Substitutions in a nanobody against UPF0102 protein FGL98_13345

We began with a nanobody that had no well-defined position on its target, the UPF0102 protein FGL98_13345. Every structure here was computed, and every verdict on binding is a prediction from a modeled interface, not a measurement.

The target sequence: MTDVSPPAAKEPGAERRRADPRHDLGRRGEETAARYLQSRGLVLIDRNWRCREGEIDIVALDEGADTLVVVEVKTRTSTRFGTPVEAVTPVKAARLRRLASCWLRDHPLGVARVRIDVIGVLAPRGGRPQITHISDVTS

The starting nanobody: QLQLVESGGGLVQAGGSLRLSCTASGSSGTMGWFRQGPGKEREFVASINSTGAGTYYVDSVKGRFTISRDNAKNTLYLQMNSLKSEDTAVYYCAARVIRNNKLEIHWGKGTRVTVSS

Folding the sequences together gives this model.
């Protein structure tokens, strides 16, 4: 019995000092999400904030609702096969809530509520980005 | 730079009332009151969102203090009723301001409130 499975493709291009397109794509996706959130009336107050518990992509404030909005941004290209809402697990949601609490300890003027939003950015070449906004994913 | 000027502090007997004011030199988002008693850290008292519809209070002042704002005058108020000796502090006005895509907290110089028995 002979194994005729094709070998995994070698990636010589991956070692050719290639820039990491994931960092570029992620950065552009976050900028798109930021503009979208501002157009929805949110005040963006921090980005890529880190503490021991992890990182928050965007911290925003809904002044009218006195709500801190912790935003997770997920950026995909046109080759994506969907954007599952379930990508924010209960463990991840709990961590994001703890991160919000850590952020609030460093910033005076408290808020009445904290919520977690997810922004999916589909960023095709040559086309307009498409936004999927899931508000308050833990409610 | 946003300037915040508090007024209305003074000496008052326990059970009495005072109304604090804070005039801002321009518009701002959420505003609030903090206080610092002798030998203590500055603590949150109350806040009010930019529209005036959302208010928040520390438990020790609920039912006694009322925060409000008049956006046409850029003025924040704190009505303090049923004052207690533990309310003795310097009261500071604070405002959230977005500047250069960053959130800043601007502070007044404070107004002293002394509650005597």
């Amino acid at each position: 019995m002979t194994d005729v499975s094709p070998p995994a493709a070698k990636e010589p291009g991956a070692e050719r000092r290639r820039a990491d397109p994931r960092h570029d794509l992620g950065r552009r996706g976050e900028e798109t999400a930021a503009r979208y959130l501002q157009s929805r009336g949110l005040v963006l107050i921090d980005r890529n904030w880190r503490c021991r518990e992890g990182e928050i992509d965007i911290v925003a404030l809904d002044e009218g609702a006195d709500t801190l909005v912790v935003v997770e941004v997920k950026t995909r290209t046109s080759t994506r096969f969907g954007t599952p809402v379930e990508a924010v697990t209960p463990v991840k949601a709990a961590r994001l809530r703890r991160l919000a609490s850590c952020w609030l300890r460093d910033h005076p003027l408290g808020v009445a509520r904290v919520r977690i939003d997810v922004i999916g950015v589909l960023a095709p070449r040559g086309g307009r980005p498409q936004i999927t906004h899931i508000s308050d994913v833990t409610s | 730079q946003l300037q915040l000027v508090e007024s209305g502090g003074g000496l008052v007997q326990a059970g009495g009332s005072l109304r604090l004011s804070c005039t801002a030199s321009g518009s701002s988002g959420t505003m609030g009151w903090f206080r610092q008693g002798p030998g203590k850290e500055r603590e949150f008292v109350a806040s009010i969102n930019s529209t005036g519809a959302g208010t928040y209070y520390v438990d020790s002042v609920k039912g006694r203090f009322t925060i409000s704002r008049d956006n046409a005058k850029n003025t924040l108020y704190l009505q303090m009723n049923s004052l207690k000796s533990e309310d003795t502090a310097v009261y500071y006005c604070a405002a959230r301001v977005i500047r250069n895509n960053k959130l800043e907290i601007h502070w007044g110089k404070g107004t002293r409130v002394t509650v005597s028995s």

Numbering runs sequentially along each chain and follows no antibody scheme. Each variant was built from, and compared with, the best design so far, which we will call the incumbent.

(1) The model suggested that S47T/Y56F/I98M left affinity for the target lower than before. These substitutions added a methyl group at one end of CDR2, removed a hydroxyl at the other, and put a flexible side chain in place of a branched one in CDR3. Neither design could be placed reliably, so contacts offered no explanation.

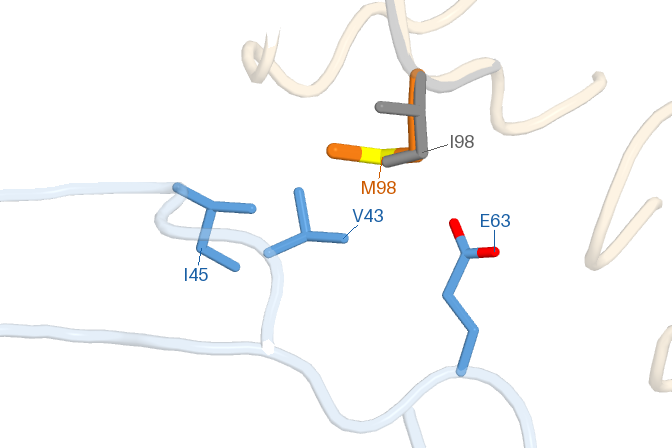
Binder I98M near target V43, I45 and E63, with the old binder laid onto the new pose, the old side chain gray, the new one orange and target residues blue. These views use one predicted model apiece and draw its polar contacts as dashes; some don't hold up in repeat predictions, and the text doesn't count them.

(2) Variant N49S behaved, in the prediction, as a binder about equivalent to the incumbent. A small hydroxyl replaced an amide in CDR2, and the position on the target remained uncertain. We kept the starting design.

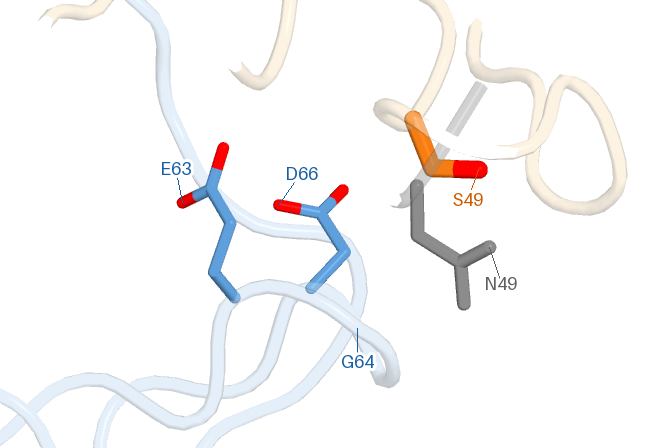
Binder N49S near target E63, G64 and D66.

(3) Our calculations indicated that R96K disfavored complex formation. Lysine kept the positive charge in CDR3 but gave up arginine's broad hydrogen-bonding group. Without a dependable pose, we could not tie the loss to a contact.

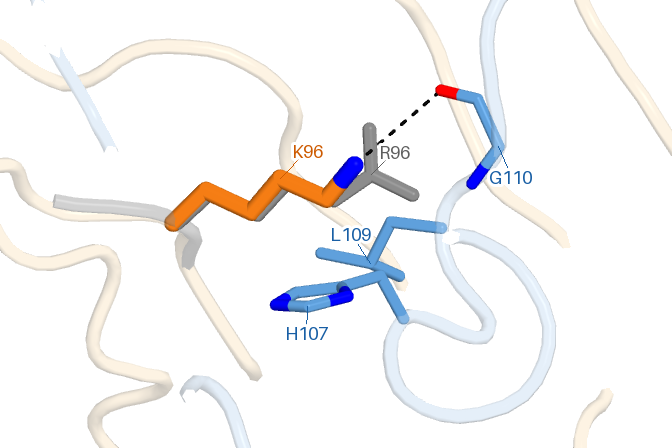
Binder R96K near target H107, L109 and G110, with the old binder laid onto the new pose.

(4) Upon R96I, the complex was predicted to form less readily. This time a branched hydrocarbon replaced the charge, and again no clear binding mode emerged to explain the result.

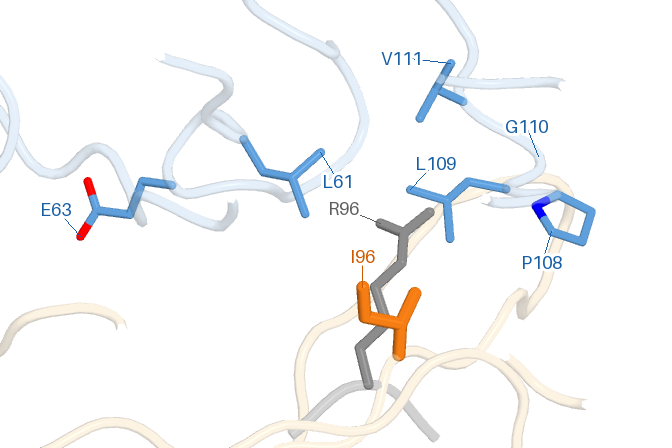
Binder R96I near target L61, E63 and P108 through V111.

(5) With G54F, the binder was predicted to hold the target far more firmly. A defined pose appeared, with the new CDR2 ring resting against target A65, D66 and A112. Glycine has no side chain to bury, so the ring plausibly supplied an anchor, and it may also have stiffened the loop. This variant became the incumbent.

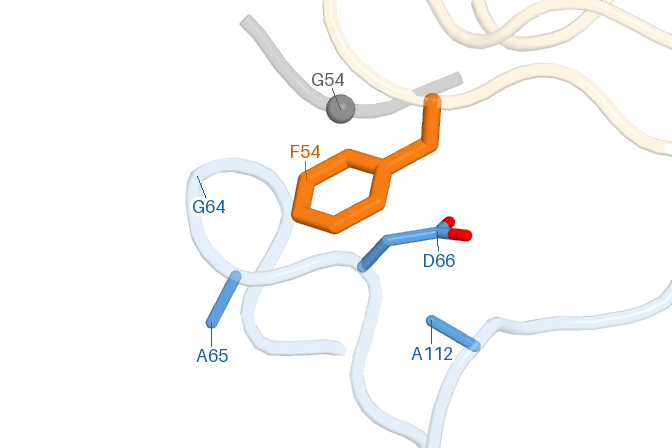
Binder G54F near target G64, A65, D66 and A112.

(6) The model suggested that R96L/L103N left affinity far lower. In the incumbent, binder R96 hydrogen-bonded to the backbone of target L109 and G110, while binder L103 lay against target I45 and paired with its backbone. The variant lost its defined pose. Leucine could not make arginine's side-chain bonds, and asparagine probably suited the nonpolar I45 poorly, but we could not divide the blame.

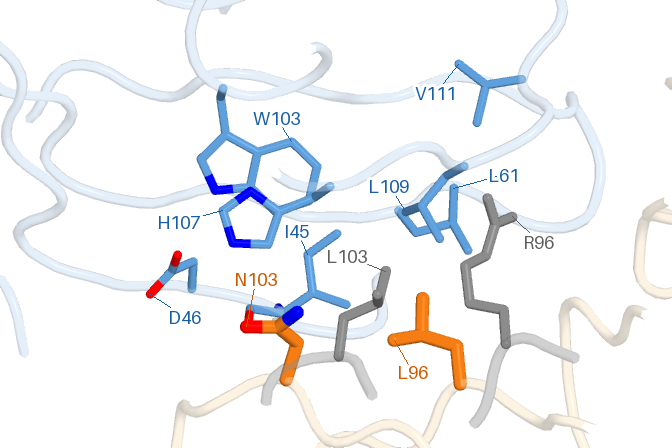
Binder R96L/L103N near target I45, W103, H107 and L109.

(7) Variant T30Y/I105V behaved in the model as a severely compromised binder. Binder T30, in CDR1, had touched target L109, and binder I105, in CDR3, had touched the neighboring target P108. With one side chain enlarged and the other trimmed, no reliable placement remained, perhaps because the fit around that target loop was disturbed.

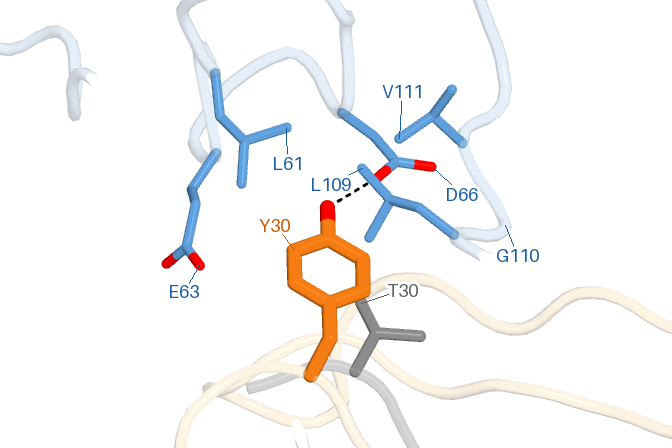
Binder T30Y near target L61, E63, D66 and L109.

(8) Our calculations indicated that T30Y/N49S strongly disfavored complex formation. Binder Y30 kept the contact with target L109, extended to G110, V111 and D66, and hydrogen-bonded to the D66 backbone. Binder S49 also bonded to target D66, which the asparagine had only grazed. Elsewhere, binder R96 gained contact with target L109, while binder F54 lost target A65. The added contacts did not explain the loss, a reminder that touching more of a target need not help.

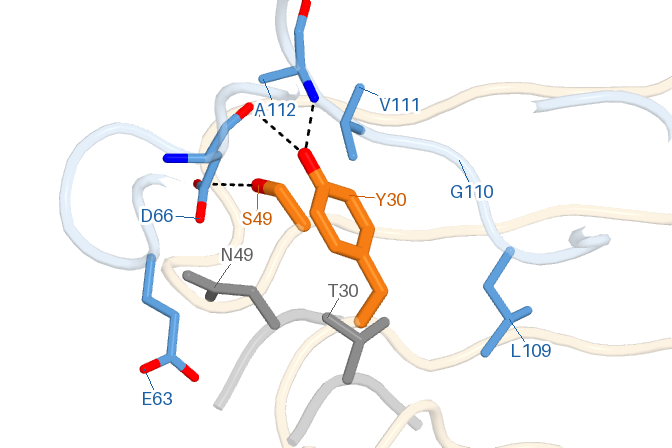
Binder T30Y/N49S near target E63, D66 and L109 through A112.

(9) Upon T30Y/R96G/I105V, the complex was predicted to form more readily, and this became the incumbent. Binder G96 gave up arginine's hydrogen bonds and only brushed target P108, and the pose shifted. Binder Y30 lay on target L109, and binder V105 met target H107 as well as P108. In the binder's framework, F34 moved from target L109 to H107, and R42 formed a salt bridge with target D106. Binder S47 bonded to the target G110 backbone, while binder F54 left target A65 and D66. Only R96G separated this design from variant 7, so it made the difference in that background, probably by freeing room around the target loop.

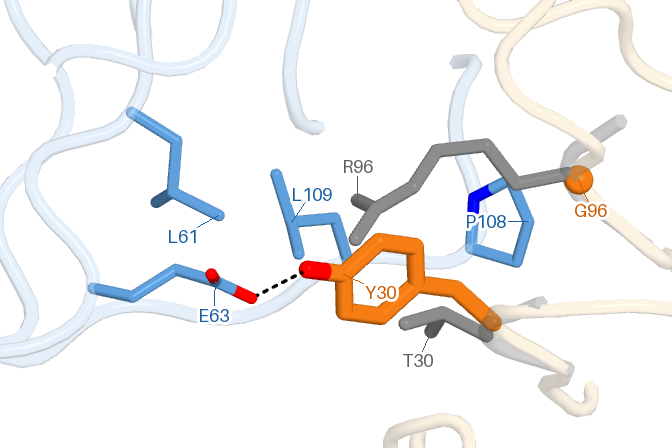
Binder R96G/T30Y near target L61, E63, P108 and L109, with the old binder laid onto the new pose.

(10) With G96R/K102R/L103I, the binder was expected to hold the target far less firmly. In the incumbent, binder K102 formed a salt bridge with target D46, and binder L103 paired with the target I45 backbone while leaning on target W103 and H107. The variant had no settled pose, despite keeping the charge at 102 and a hydrocarbon at 103, which pointed to a problem of shape.

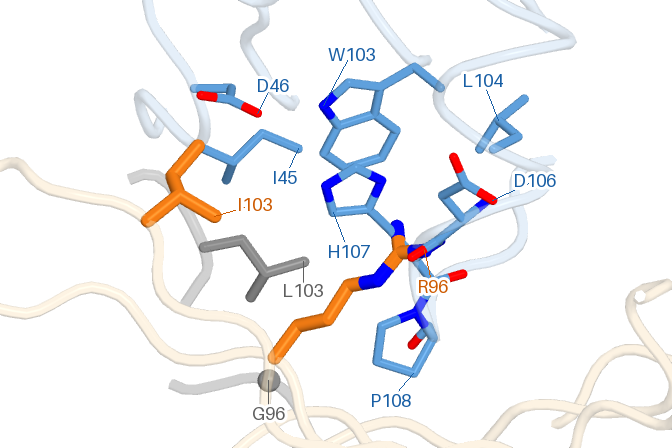
Binder L103I/G96R near target I45, W103, H107 and P108, with the variant laid onto the earlier pose.

(11) The model suggested that K102L/L103Y/V105L left affinity far lower. Leucine at 102 could not pair with the charge on target D46. Larger side chains also arrived where binder L103 had met target W103 and H107, and where binder V105 had met target H107 and P108. Lost charge, crowding or both may have left the placement uncertain.

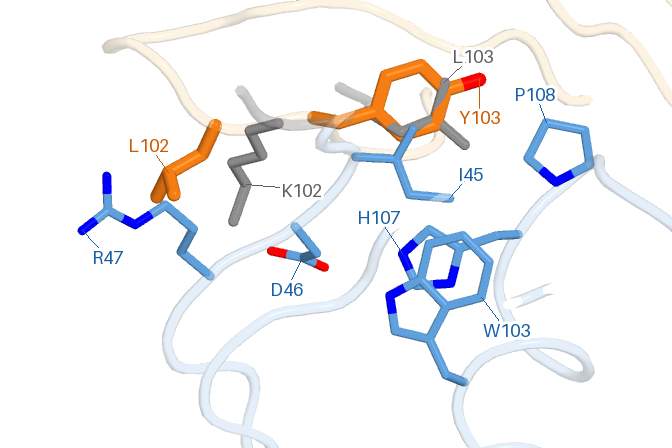
Binder L103Y/K102L near target I45, D46, W103 and H107, with the variant laid onto the earlier pose.

(12) Variant G96R/L103I behaved as a much poorer binder in the prediction. The pose was lost even with binder K102 retained, so the collapse in variant 10 had not required K102R. Arginine may have crowded target P108, or isoleucine's branch near the backbone may have disturbed the pairing with target I45.

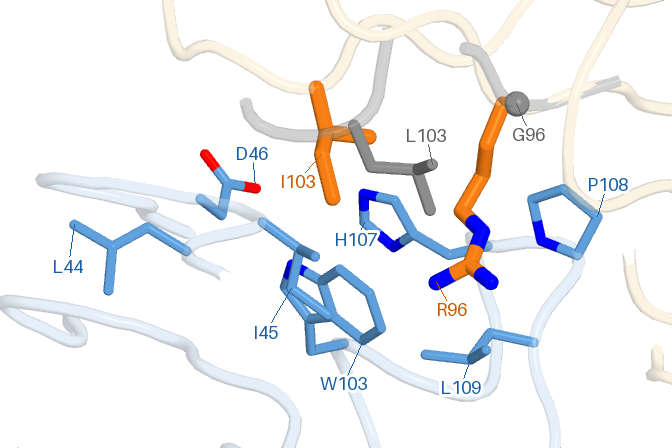
Binder L103I/G96R near target I45, W103 and H107 through L109, with the variant laid onto the earlier pose.

(13) Our calculations indicated that S47Y/I98D/K102L strongly disfavored complex formation. Binder S47 had sat against target L109 and bonded to the G110 backbone, a spot that may have been too tight for tyrosine. I98D put a charge where the binder had covered the hydrophobic target I45, and K102L removed the partner of target D46. Any of these could have cost the variant its defined position.

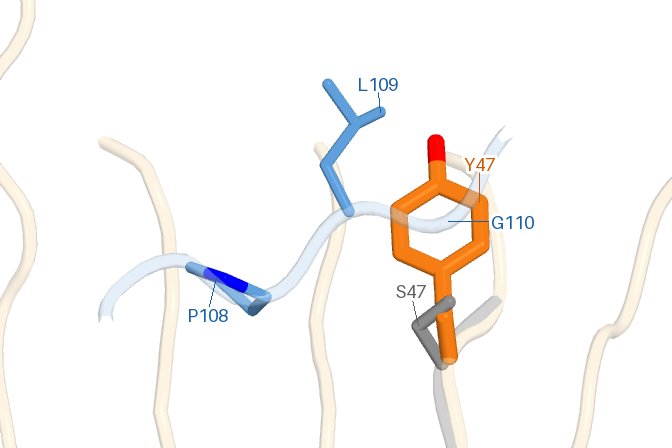
Binder S47Y near target P108, L109 and G110, with the variant laid onto the earlier pose.

(14) Upon Y30Q/N101S/K102S, the modeled complex formed far less readily. Binder N101 had hydrogen-bonded to target Q38, touched L44 and paired with the D46 backbone, beside the salt bridge from binder K102. The serines only skimmed this strand. Binder Q30 kept target L109 and bonded to the G110 backbone, but the pose shifted. CDR2 gained contacts with target E63, G64 and D66, while binder F34, R42 and S47 lost those acquired in variant 9. The gains apparently could not replace the grip that was given up.

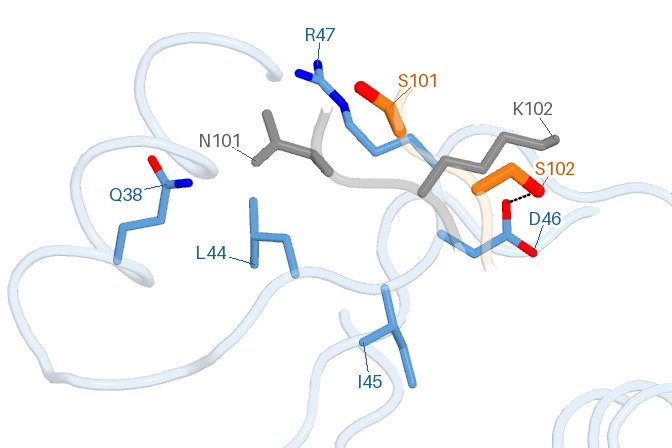
Binder N101S/K102S near target Q38 and L44 through R47.

(15) With Y30T/F54Y/V105I, the binder was predicted to hold the target far less firmly. Binder F54 had lacked a steady contact, whereas Y54 lay along target G64, A65 and D66 and bonded to the G64 backbone. Binder T30 still touched target L109, and binder residue 105 moved there from target H107 and P108. As the pose shifted, binder F34, R42 and S47 again lost their links to target H107, D106 and G110, which looked like a similarly poor trade.

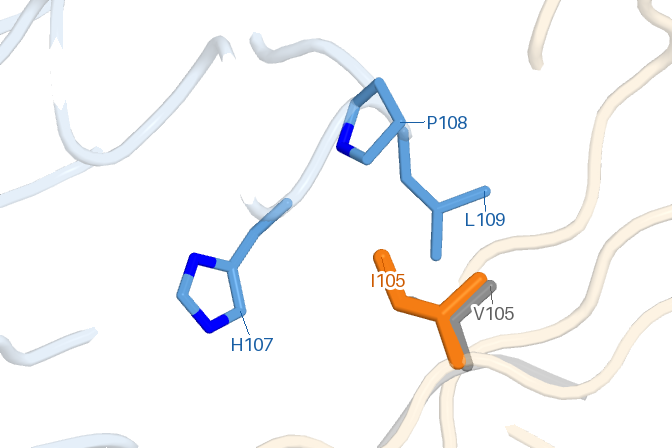
Binder V105I near target H107, P108 and L109, with the old binder laid onto the new pose.

(16) The model suggested that N49S/A53G left affinity higher than before, giving us a new incumbent. Neither CDR2 position had steadily touched the target, and afterward only S49 grazed target D66 and G110. Elsewhere, binder Y30 reached target L61, binder M31 paired backbones with target P108, and binder F44 met target R105. The binder lost its R42 salt bridge and the contacts of S47 and Y56 with target G110. The benefit was probably indirect, with smaller residues letting the interface settle, and neither substitution could be credited alone.

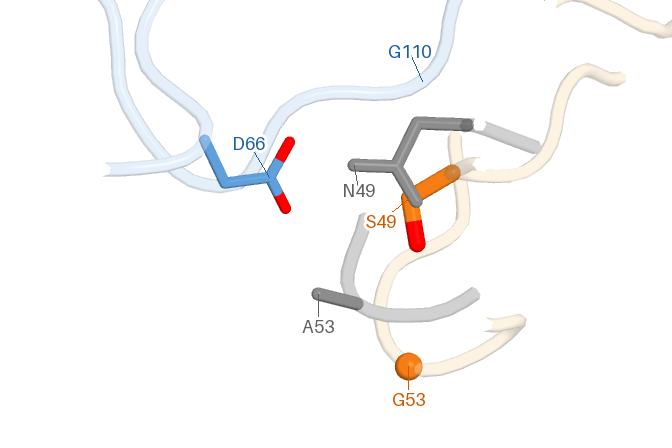
Binder N49S/A53G near target D66 and G110, with the old binder laid onto the new pose.

(17) Variant Y30T/K102G/L103V behaved in the model as a greatly weakened binder. Binder Y30 had covered target L61 and L109 and hydrogen-bonded to E63, a reach that threonine lacks. Glycine removed the charge facing target D46, and valine shortened the side chain that had met target H107 and L109. Together, these losses plausibly explained why no clear pose survived.

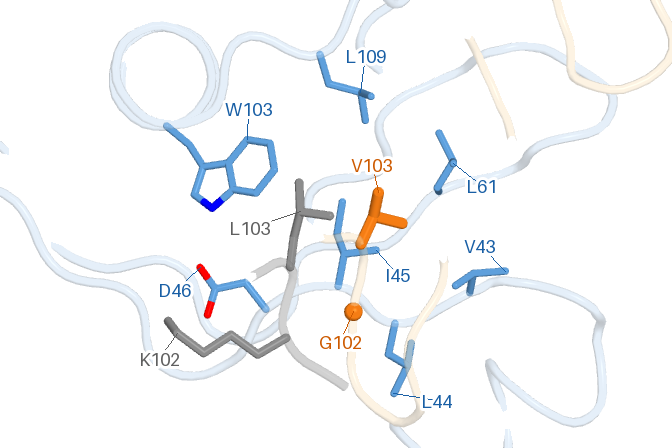
Binder L103V/K102G near target I45, D46, W103 and L109.

(18) Our calculations indicated that Y30I/Y56R/K102Y strongly disfavored complex formation. Isoleucine had no hydroxyl for target E63, arginine replaced a ring that had rested on target L104, and tyrosine offered no positive charge to target D46. The variant could not be placed with confidence, so these remained possible causes only.

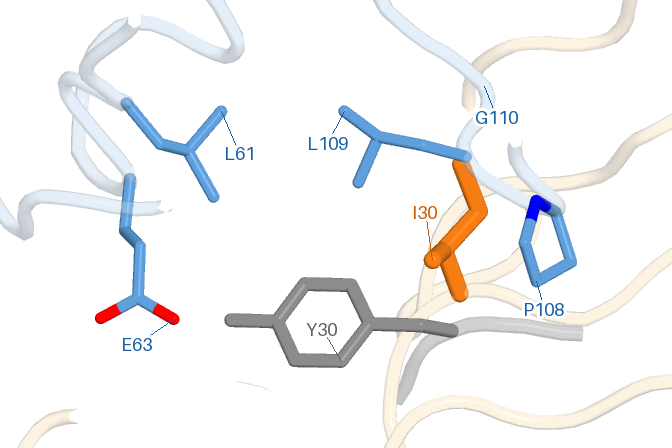
Binder Y30I near target L61, E63 and L109, with the variant laid onto the earlier pose.

The best design overall was variant 16, which carried T30Y/N49S/A53G/G54F/R96G/I105V. It was predicted to bind far better than the start, through a confidently modeled interface.

Its sequence: QLQLVESGGGLVQAGGSLRLSCTASGSSGYMGWFRQGPGKEREFVASISSTGGFTYYVDSVKGRFTISRDNAKNTLYLQMNSLKSEDTAVYYCAAGVIRNNKLEVHWGKGTRVTVSS

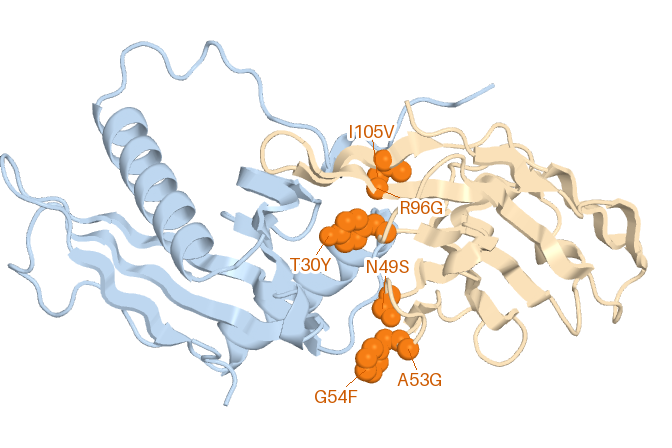
The whole final complex, with the target pale blue, the binder pale orange and the side chains that differ from the start as orange spheres.

So what did this target want? The predictions favored a binder that enclosed the target loop at H107, P108 and L109. Binder Y30 supplied a ring for target L61 and L109 and a hydrogen bond to E63, while binder M31 and a small polar S47 bonded to the loop's backbone. Nonpolar binder residues F34, A94 and V105 surrounded target P108. Aromatic side chains covered the flanks, with binder F44 on target R105, binder Y56 on target L104, and binder F54 on target D66 and A112.

The predictions also favored CDR3 lying along the target strand from L44 to D46. On the binder, that meant a hydrophobic I98 over target I45, an amide at N101 for target Q38, a positive K102 for target D46, and a leucine at 103, with the backbones of 101 and 103 paired to the strand.

They disfavored variants that removed the charge at binder 102, reshaped 103, or restored arginine at 96 once glycine had made room, although each of those substitutions came with others. Context mattered throughout, since T30Y, I105V and N49S all appeared in large predicted losses and in the best design. What the predictions favored was a binder that held the target's loop and strand together, with small residues at 49, 53 and 96 that probably left room for that fit.